Interviewer: The target is a viral HNH endonuclease, with this sequence: MTPLELRTLNRYKLHPKDKRMCSSCGVIFKGISDNFHIKKKTKSGISWNVNCKNCANKINRVRTAKNRKNPKLFIKSKLTSYKYRAQECGVPFDLDSDYLIELFESQGGFCFYTGDEISFENISDCGTTPHHLTPSVDRVDPKLGYTKGNVVWCAYYVNRMKNDFNLDCFIKTCKLIGRRFKDE

The starting minibinder is: SLSVSLKSFNIGIAIFILPRRAAGEKDGKRLTAILKRVAEEYRKLGKTKEERKALVRKANEKAPGYFEEIAKSPLEEAEEILIKVIREAKN

Structure prediction before any mutation:
């Protein structure tokens, strides 16, 4: 049976009882329930997703990755994470989306510590190491928490380097490293 | 203690880090409004993304000269100093 014939059968619900072609990859699967998600249940039967589970998962990963690059959606997700960390660490939290958006814009999209340009376009796929110039929120004084006046936007790699050190310790360490590897 | 790290300070951050951390200011709505006005000023003076980036860099070069005045001033005066620095950076 050709892909066109099977696609036609799928359109008119005339396909073989236990076979369904994925509209995305064209693979014909045996065992519809094992390979497709239910879209809708009706009196007349089950409507199945047009894409197999593997293709549907790929499409969702691409859509989720695009949403992650949206500044508002990225910030909303990060605020949830920061609030949870603040609770775990017993530090204050009073950030909101408007504050972080306006802070990023007022910083001109530059890292507070290095002046590197940071961009939400640098956000990578889920489960991969973030791009080193991905925007990240740092608590200048970790003890003061995720609070207005205590946070800056910085490059992801700088945030990882600073970790939970205070600012003076971080700057001193960077100066020591820079002096040891100074070139002429 | 913050003086070394503040010599290259982003002008918007000076208004949020120095006077508010040191003074314990908690009026987050006012801080947000000031950030919005700063961002709007950059958008008015720089029509393209590249023009705005150049403007932010130039304002950051000027900001350390105003550090003590910003740190000592009430929030409203600090806001006006920030806007002045941004406008001077255009010229």
């Amino acid at each position: 049976m050709t892909p066109l014939e099977l696609r036609t059968l799928n359109r008119y619900k005339l396909h073989p009882k236990d076979k369904r072609m994925c509209s995305s990859c064209g693979v014909i699967f045996k065992g519809i329930s094992d390979n497709f998600h239910i879209k809708k249940k009706t009196k007349s039967g089950i409507s199945w997703n047009v894409n197999c589970k593997n293709c549907a998962n790929k499409i969702n990963r691409v859509r989720t990755a695009k949403n992650r690059k949206n500044p508002k959606l990225f910030i909303k997700s990060k605020l949830t994470s920061y609030k949870y960390r603040a609770q775990e660490c017993g530090v204050p939290f009073d950030l909101d989306s408007d504050y972080l958006i306006e802070l990023f814009e007022s910083q001109g999209g530059f890292c507070f510590y290095t002046g590197d340009e940071i961009s939400f376009e640098n956000i990578s796929d889920c489960g991969t190491t973030p791009h080193h110039l991905t925007p990240s929120v740092d608590r200048v004084d970790p003890k003061l928490g995720y609070t207005k006046g205590n946070v800056v936007w910085c490059a992801y790699y700088v945030n990882r380097m600073k970790n939970d050190f205070n600012l003076d310790c971080f700057i001193k360490t960077c100066k020591l490293i820079g002096r040891r590897f100074k070139d002429e | 203690s913050l003086s070394v790290s503040l010599k290259s300070f982003n002008i918007g951050i000076a208004i949020f880090i120095l006077p508010r951390r040191a003074a314990g200011e908690k009026d987050g709505k006012r801080l947000t409004a000031i950030l919005k006005r700063v961002a709007e000023e950059y958008r008015k003076l720089g029509k393209t993304k590249e023009e705005r980036k150049a403007l932010v860099r130039k304002a950051n070069e000027k900001a350390p000269g105003y550090f003590e005045e910003i740190a000592k001033s009430p929030l409203e005066e600090a806001e006006e100093i920030l806007i002045k620095v941004i406008r001077e950076a255009k010229n």

Designer: Every structure and outcome here is a computed prediction, with no assay behind it.

Interviewer: The first mutant carries Leu31Tyr, Arg43Ser and Arg57Lys. How does it compare with the starting design, our reference?

Designer: It is a much poorer predicted binder. In the reference's second helix, Leu31 grazes target Tyr99, Lys148 and Gly149, and Arg43 grazes target Glu105. Arg57, in the third helix, rests on target Phe110. The mutant has no reliable pose, so tyrosine crowding that first site is only a guess.

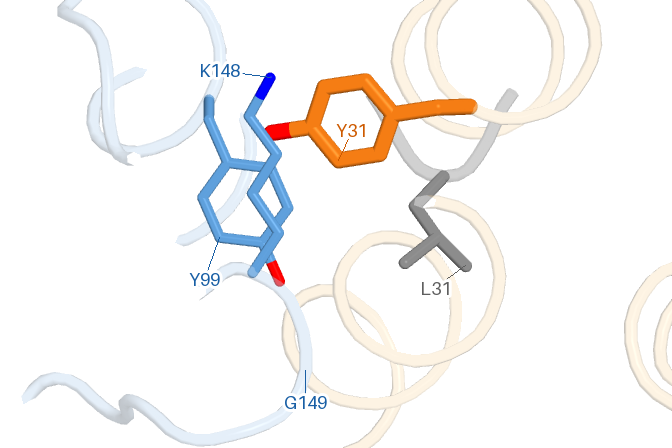
Leu31Tyr laid onto the reference pose near target Tyr99, Lys148 and Gly149, with the old side chain gray, the new one orange and target residues blue. In every panel, a dashed line is a polar contact in that particular model; the text goes by what most predictions agree on, which may be fewer bonds.

Interviewer: What about Ala39Met with Lys49Arg?

Designer: Predicted affinity decreases sharply. In the second helix, Met39 keeps alanine's contact with target Glu105 and adds Ser106, while Arg49, in the third, gains a salt bridge to that glutamate. But the pose shifts, separating binder Lys36, Val38 and Lys53 from target Glu102, Ser106 and Phe110, respectively. Methionine may be too long here.

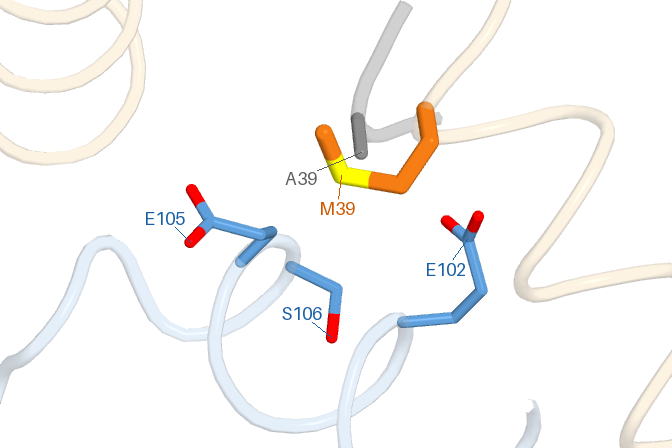
Ala39Met with target Glu102, Glu105 and Ser106.

Interviewer: And Ile13Val with Arg21Tyr?

Designer: Predicted binding is reduced. Both sit in the first helix. Ile13 packs against target Gln107, Phe112 and Val152, whereas valine, a carbon shorter, reaches only Phe112 and probably underfills this largely hydrophobic patch. Tyr21 also loses arginine's faint contact with target Val140 and Asp141.

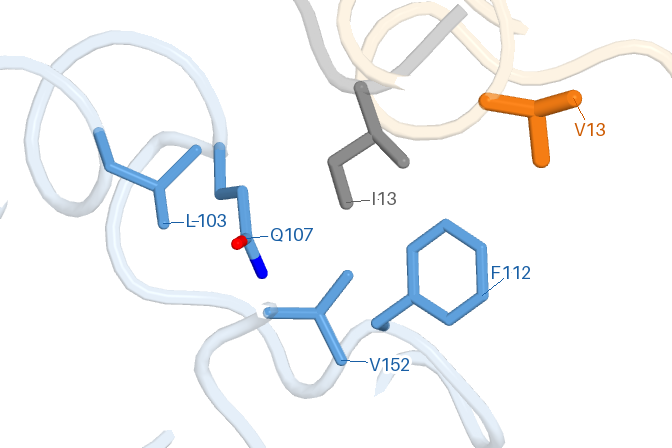
Ile13Val with target Leu103, Gln107, Phe112 and Val152.

Interviewer: How do Ile17Gln and Val38Phe fare?

Designer: This mutant is a far poorer predicted binder, with no trustworthy pose. In the reference, first-helix Ile17 lies against target Val152, and second-helix Val38 against target Ser106. A polar amide may suit the first site badly, or a bulky ring may crowd the second.

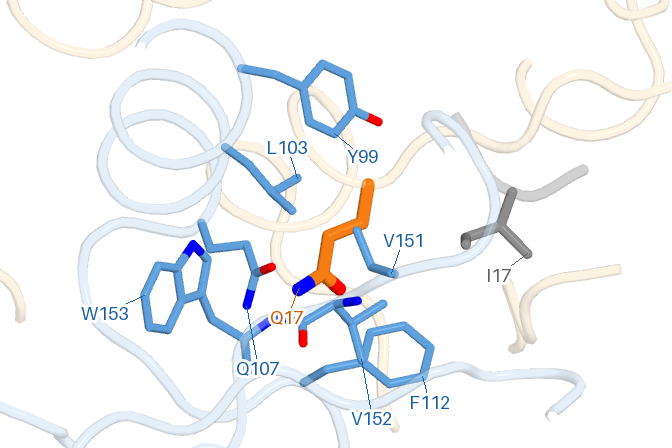
Ile17Gln laid onto the reference pose near target Tyr99, Leu103, Phe112 and Val152.

Interviewer: What happens with Leu6Pro and Leu35Ile?

Designer: Predicted affinity increases, and this becomes the reference. Position 6, in the opening loop, has no lasting target contact either way. Second-helix Ile35 retains leucine's packing on target Tyr99, Glu102 and Leu103 and adds Ser106. The pose shifts, bringing binder Phe16 onto target Phe112 and Val152 and letting binder Arg20 hydrogen-bond to the target's Gly149 backbone. Either edit could be responsible.

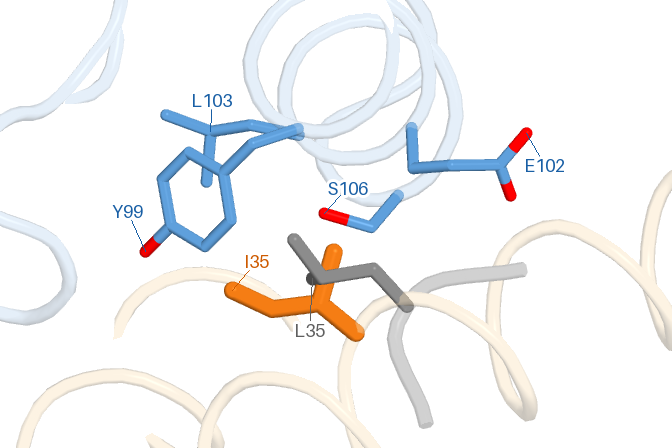
Leu35Ile with target Tyr99, Glu102, Leu103 and Ser106.

Interviewer: How about Ser1Lys, Arg20Asn and Ile35Leu?

Designer: Predicted binding is greatly reduced. Asn20, in the first helix, seems too short to keep arginine's hydrogen bond to target Gly149. Leu35 holds target Tyr99 and Leu103 but releases Glu102 and Ser106, and terminal Lys1 loses serine's faint contact with target Asp168. The damage can't be assigned to one edit.

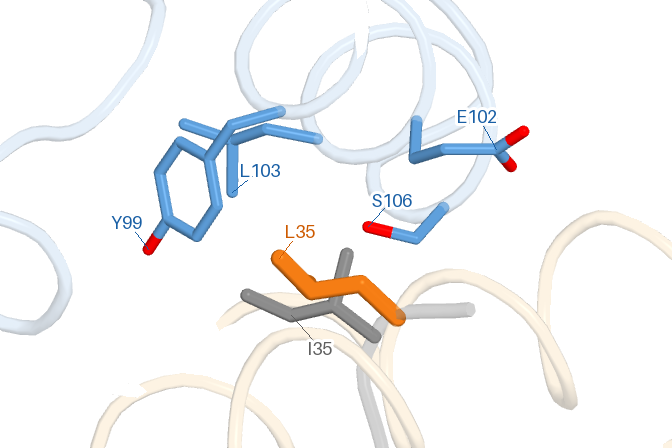
Ile35Leu with target Tyr99, Glu102, Leu103 and Ser106.

Interviewer: And Gly12Thr with Lys26Ile?

Designer: That is a better predicted binder, so both edits carry forward. First-helix Gly12 only brushed target Phe112, and neither Thr12 nor the loop residue Ile26 steadily touches the target, so their contacts don't explain the gain. The pose moves: binder Phe16 leaves the interface, Ile13 gains target Leu103 and Gln107, and binder Asn10 hydrogen-bonds to the target's Ser106 backbone. Replacing flexible glycine may steady the helix.

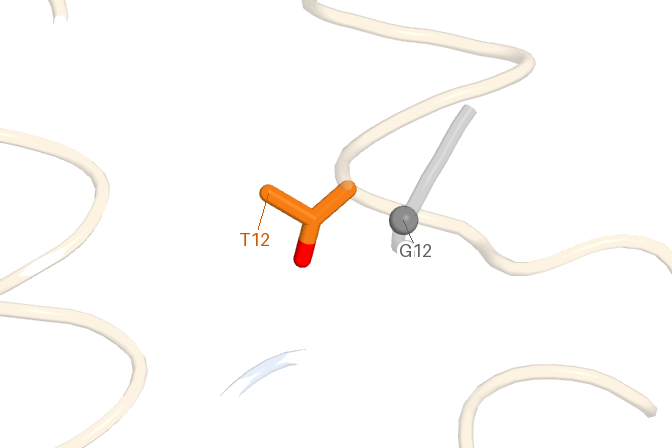
Gly12Thr, with the old binder laid onto the new pose and no target residue close enough to draw.

Interviewer: What do Ser1Ile, Ile13Asn and Ile35His do?

Designer: Predicted affinity decreases. Ile1 merely skims target Asp168. Asn13 hydrogen-bonds to target Gln107 but loses Leu103, and His35 adds hydrogen bonds to target Tyr99 and Ser106, while binder Thr32 loses its bond to target Lys148. Polar groups must shed water to be buried, so the new bonds may not compensate for replacing hydrophobic side chains.

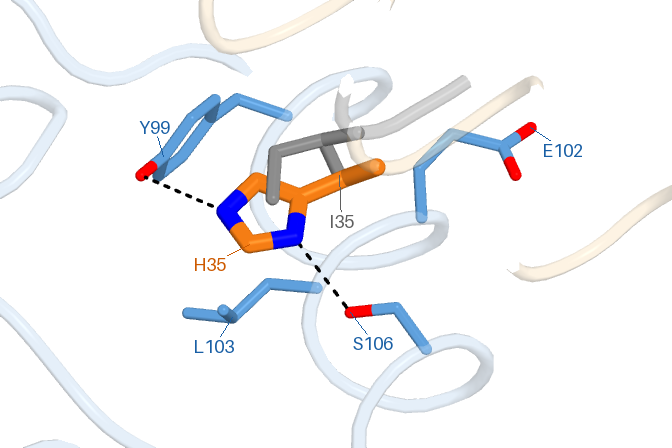
Ile35His with target Tyr99, Glu102, Leu103 and Ser106.

Interviewer: What of Thr32Asp, Tyr42Met and Leu75Ala?

Designer: Predicted binding is severely reduced, and no dependable pose emerges. In the reference's second helix, Thr32 hydrogen-bonds to target Lys148 and Tyr42 leans on target Ser106. Leu75, in the fourth helix, makes no steady target contact, though shrinking it could loosen the binder's fold. The cause is unresolved.

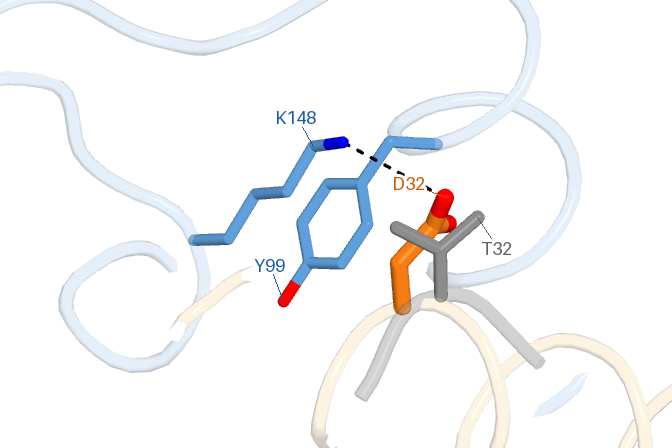
Thr32Asp with target Tyr99 and Lys148.

Interviewer: And Tyr42Met paired with Phe16Tyr?

Designer: The result is a much poorer predicted binder. Position 16 stays off the target with either ring. Met42 keeps target Ser106 and adds Glu105, and binder Arg57 gains a salt bridge to target Glu117. However, binder Asn10 loses its backbone bond to target Ser106, and Ile13 loses target Leu103 and Gln107, suggesting a less well seated first helix.

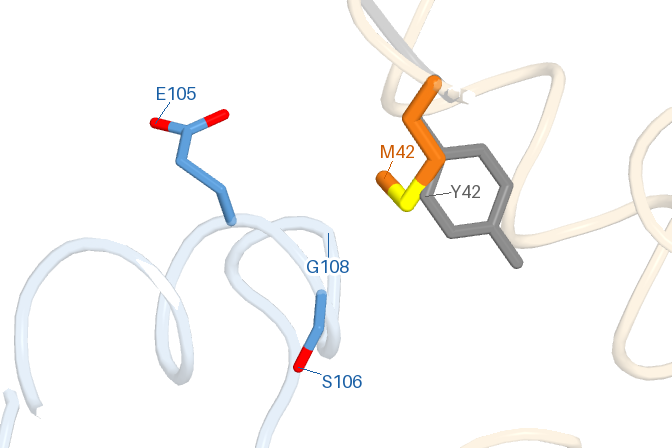
Tyr42Met with target Glu105, Ser106 and Gly108.

Interviewer: What if Tyr42Met comes with Ala71Met?

Designer: Predicted affinity falls steeply. Met42 still packs on target Ser106, third-helix position 71 stays clear of the target, and binder Asn10 moves its backbone bond from target Ser106 to Gln107. Those small changes hardly explain the loss. All the Tyr42Met mutants fare badly, which casts suspicion on losing the ring, though that edit never appears alone.

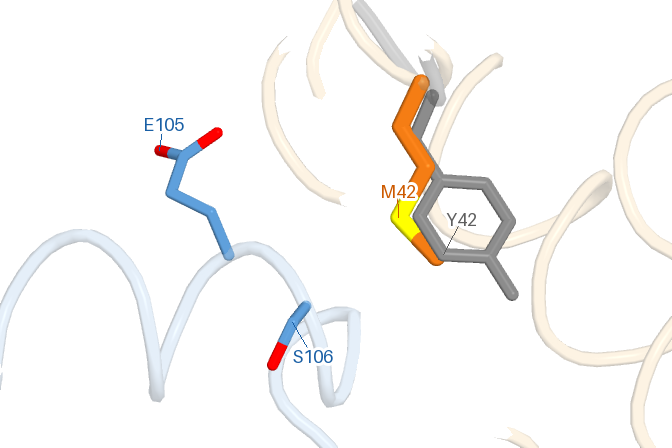
Tyr42Met with target Glu105 and Ser106.

Interviewer: How do Ala14Ile and Ala39Thr compare?

Designer: Predicted binding is much reduced. First-helix Ile14 touches target Phe112, as alanine did. Thr39 adds a hydrogen bond to alanine's partner, target Glu102, and reaches Glu105 and Ser106, while binder Tyr42 comes off that serine. The contacts offer no clear reason, but isoleucine may be too bulky, or threonine's hydroxyl costly to bury.

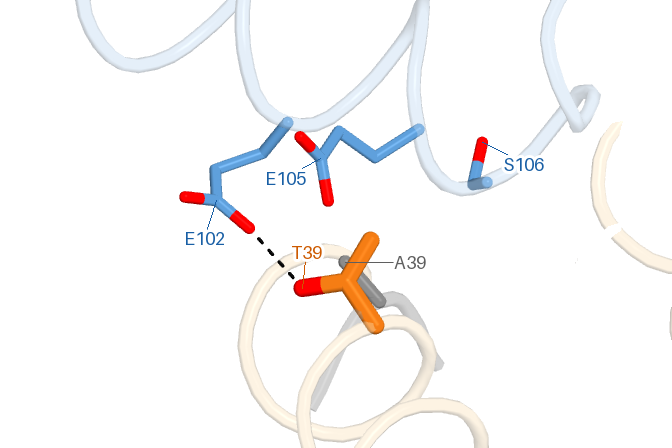
Ala39Thr with target Glu102, Glu105 and Ser106.

Interviewer: And Leu31Gln with Thr32Phe?

Designer: It is a far poorer predicted binder. Gln31 trades packing on target Lys148 for a hydrogen bond to the Gly149 backbone. Phe32 lies against target Asp98, Tyr99 and Glu102 but cannot keep threonine's hydrogen bond to Lys148, and binder Ile13 loses target Val152. Releasing the lysine and putting a nonpolar ring among acidic groups may both hurt.

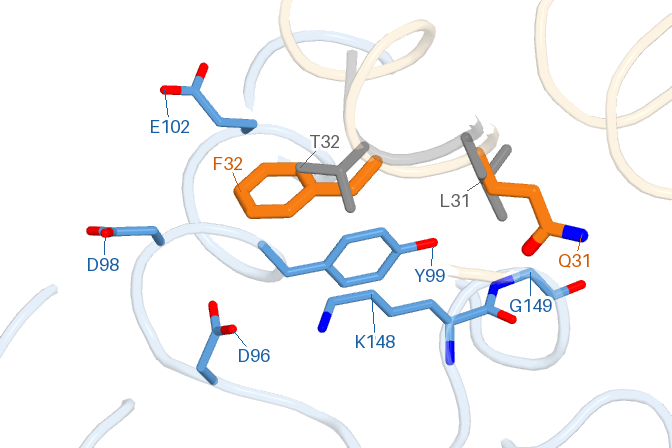
Thr32Phe and Leu31Gln with target Asp98, Tyr99, Glu102, Lys148 and Gly149.

Interviewer: What about the reversions Pro6Leu and Ile35Leu?

Designer: Predicted binding is essentially unchanged, so the reference stays. Leu6 now reaches target Phe112 and Leu167. Leu35 keeps target Tyr99 and Leu103 but drops Glu102, and binder Lys36 gains a salt bridge to target Asp98. Gains may offset losses, but leucine at 35 appears tolerable, so it needn't explain the earlier loss alongside Arg20Asn.

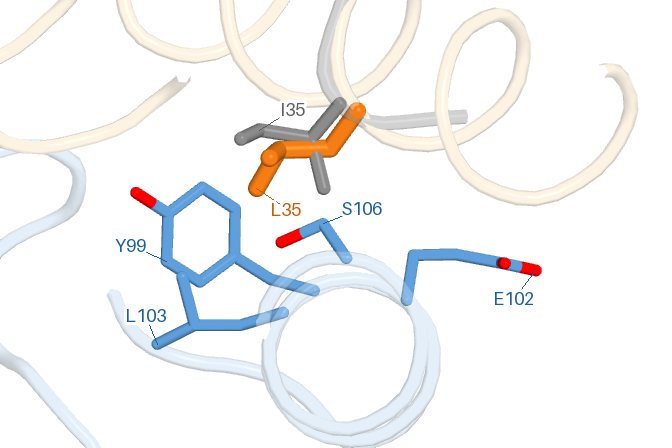
Ile35Leu with target Tyr99, Glu102, Leu103 and Ser106.

Interviewer: How do Leu31Val, Thr32Asp and Ala39Val fare?

Designer: Predicted binding is improved, making this the reference. Val31 extends its packing from target Lys148 to Tyr99 and Gly149. Asp32 forms a salt bridge with that lysine and packs on Tyr99, despite possible repulsion from target Asp96 and Glu102. Val39 spreads from target Glu102 to Glu105 and Ser106.

Elsewhere, binder Leu18 gains target Phe112 and Val140, and Lys36 pairs with target Glu102, although binder Ile13 leaves target Val152, and Val38 and Tyr42 leave target Ser106. Compact valines may let the helix settle closely, but the edits share the credit. Thr32Asp also appeared in a much poorer predicted binder, so its company seems to matter.

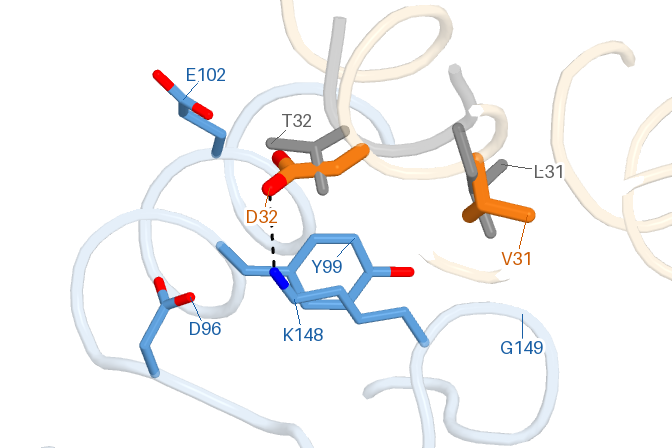
Thr32Asp and Leu31Val with target Asp96, Tyr99, Glu102, Lys148 and Gly149.

Interviewer: And Asp32Gln with Val39Gln?

Designer: Predicted affinity decreases greatly. Neutral Gln32 avoids the like-charge problem but replaces the salt bridge to target Lys148 with a hydrogen bond. Gln39 keeps target Glu102 and Ser106 but loses Glu105. The pose shifts, breaking binder Lys36's salt bridge to target Glu102 and Lys53's bond to the target's Gly108 backbone. The missing charge, the longer side chains or both could be to blame.

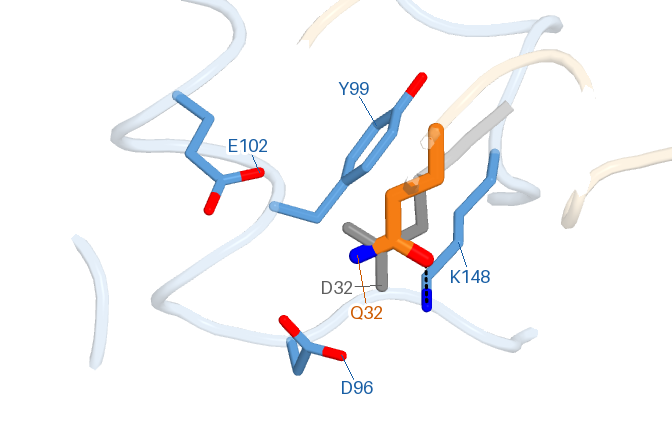
Asp32Gln with target Asp96, Tyr99, Glu102 and Lys148.

Interviewer: Which design comes out best overall?

Designer: The one carrying Leu6Pro, Gly12Thr, Lys26Ile, Leu31Val, Thr32Asp, Leu35Ile and Ala39Val. It is a far better predicted binder than the start, with a confidently modelled interface. Its sequence is: SLSVSPKSFNITIAIFILPRRAAGEIDGKRVDAIIKRVVEEYRKLGKTKEERKALVRKANEKAPGYFEEIAKSPLEEAEEILIKVIREAKN

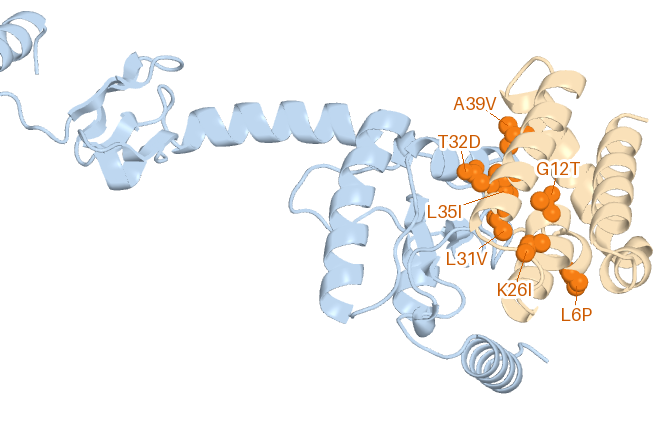
The whole final complex, with the target pale blue, the binder pale orange and side chains that differ from the start as orange spheres.

Interviewer: What does this target want from a binder?

Designer: The predictions favor compact hydrophobic side chains along the binder's second helix: valine at 31 by target Tyr99, Lys148 and Gly149, isoleucine or perhaps leucine at 35 against target Tyr99 and Leu103, and valine at 39 over target Glu102, Glu105 and Ser106. Around these, the best design matches charges, pairing binder Asp32, Lys36 and Arg43 with target Lys148, Glu102 and Glu105, respectively.

From the first helix, the models favor Ile13 against target Leu103, Gln107 and Phe112, supported by Ala14, Ile17 and Leu18. Binder Asn10, Arg21 and Lys53 hydrogen-bond to the target backbone, and the third helix covers target Gly108 and Phe110.

With the caution that edits always came in groups, the predictions argue against polar replacements at binder positions 13, 17, 31 and 35, shortening Ile13, rings at 31, 32 or 38, long or polar side chains at 39, and Tyr42Met. An added hydrogen bond or salt bridge often accompanies weaker predicted binding, so it seems worthwhile only when the surrounding packing holds.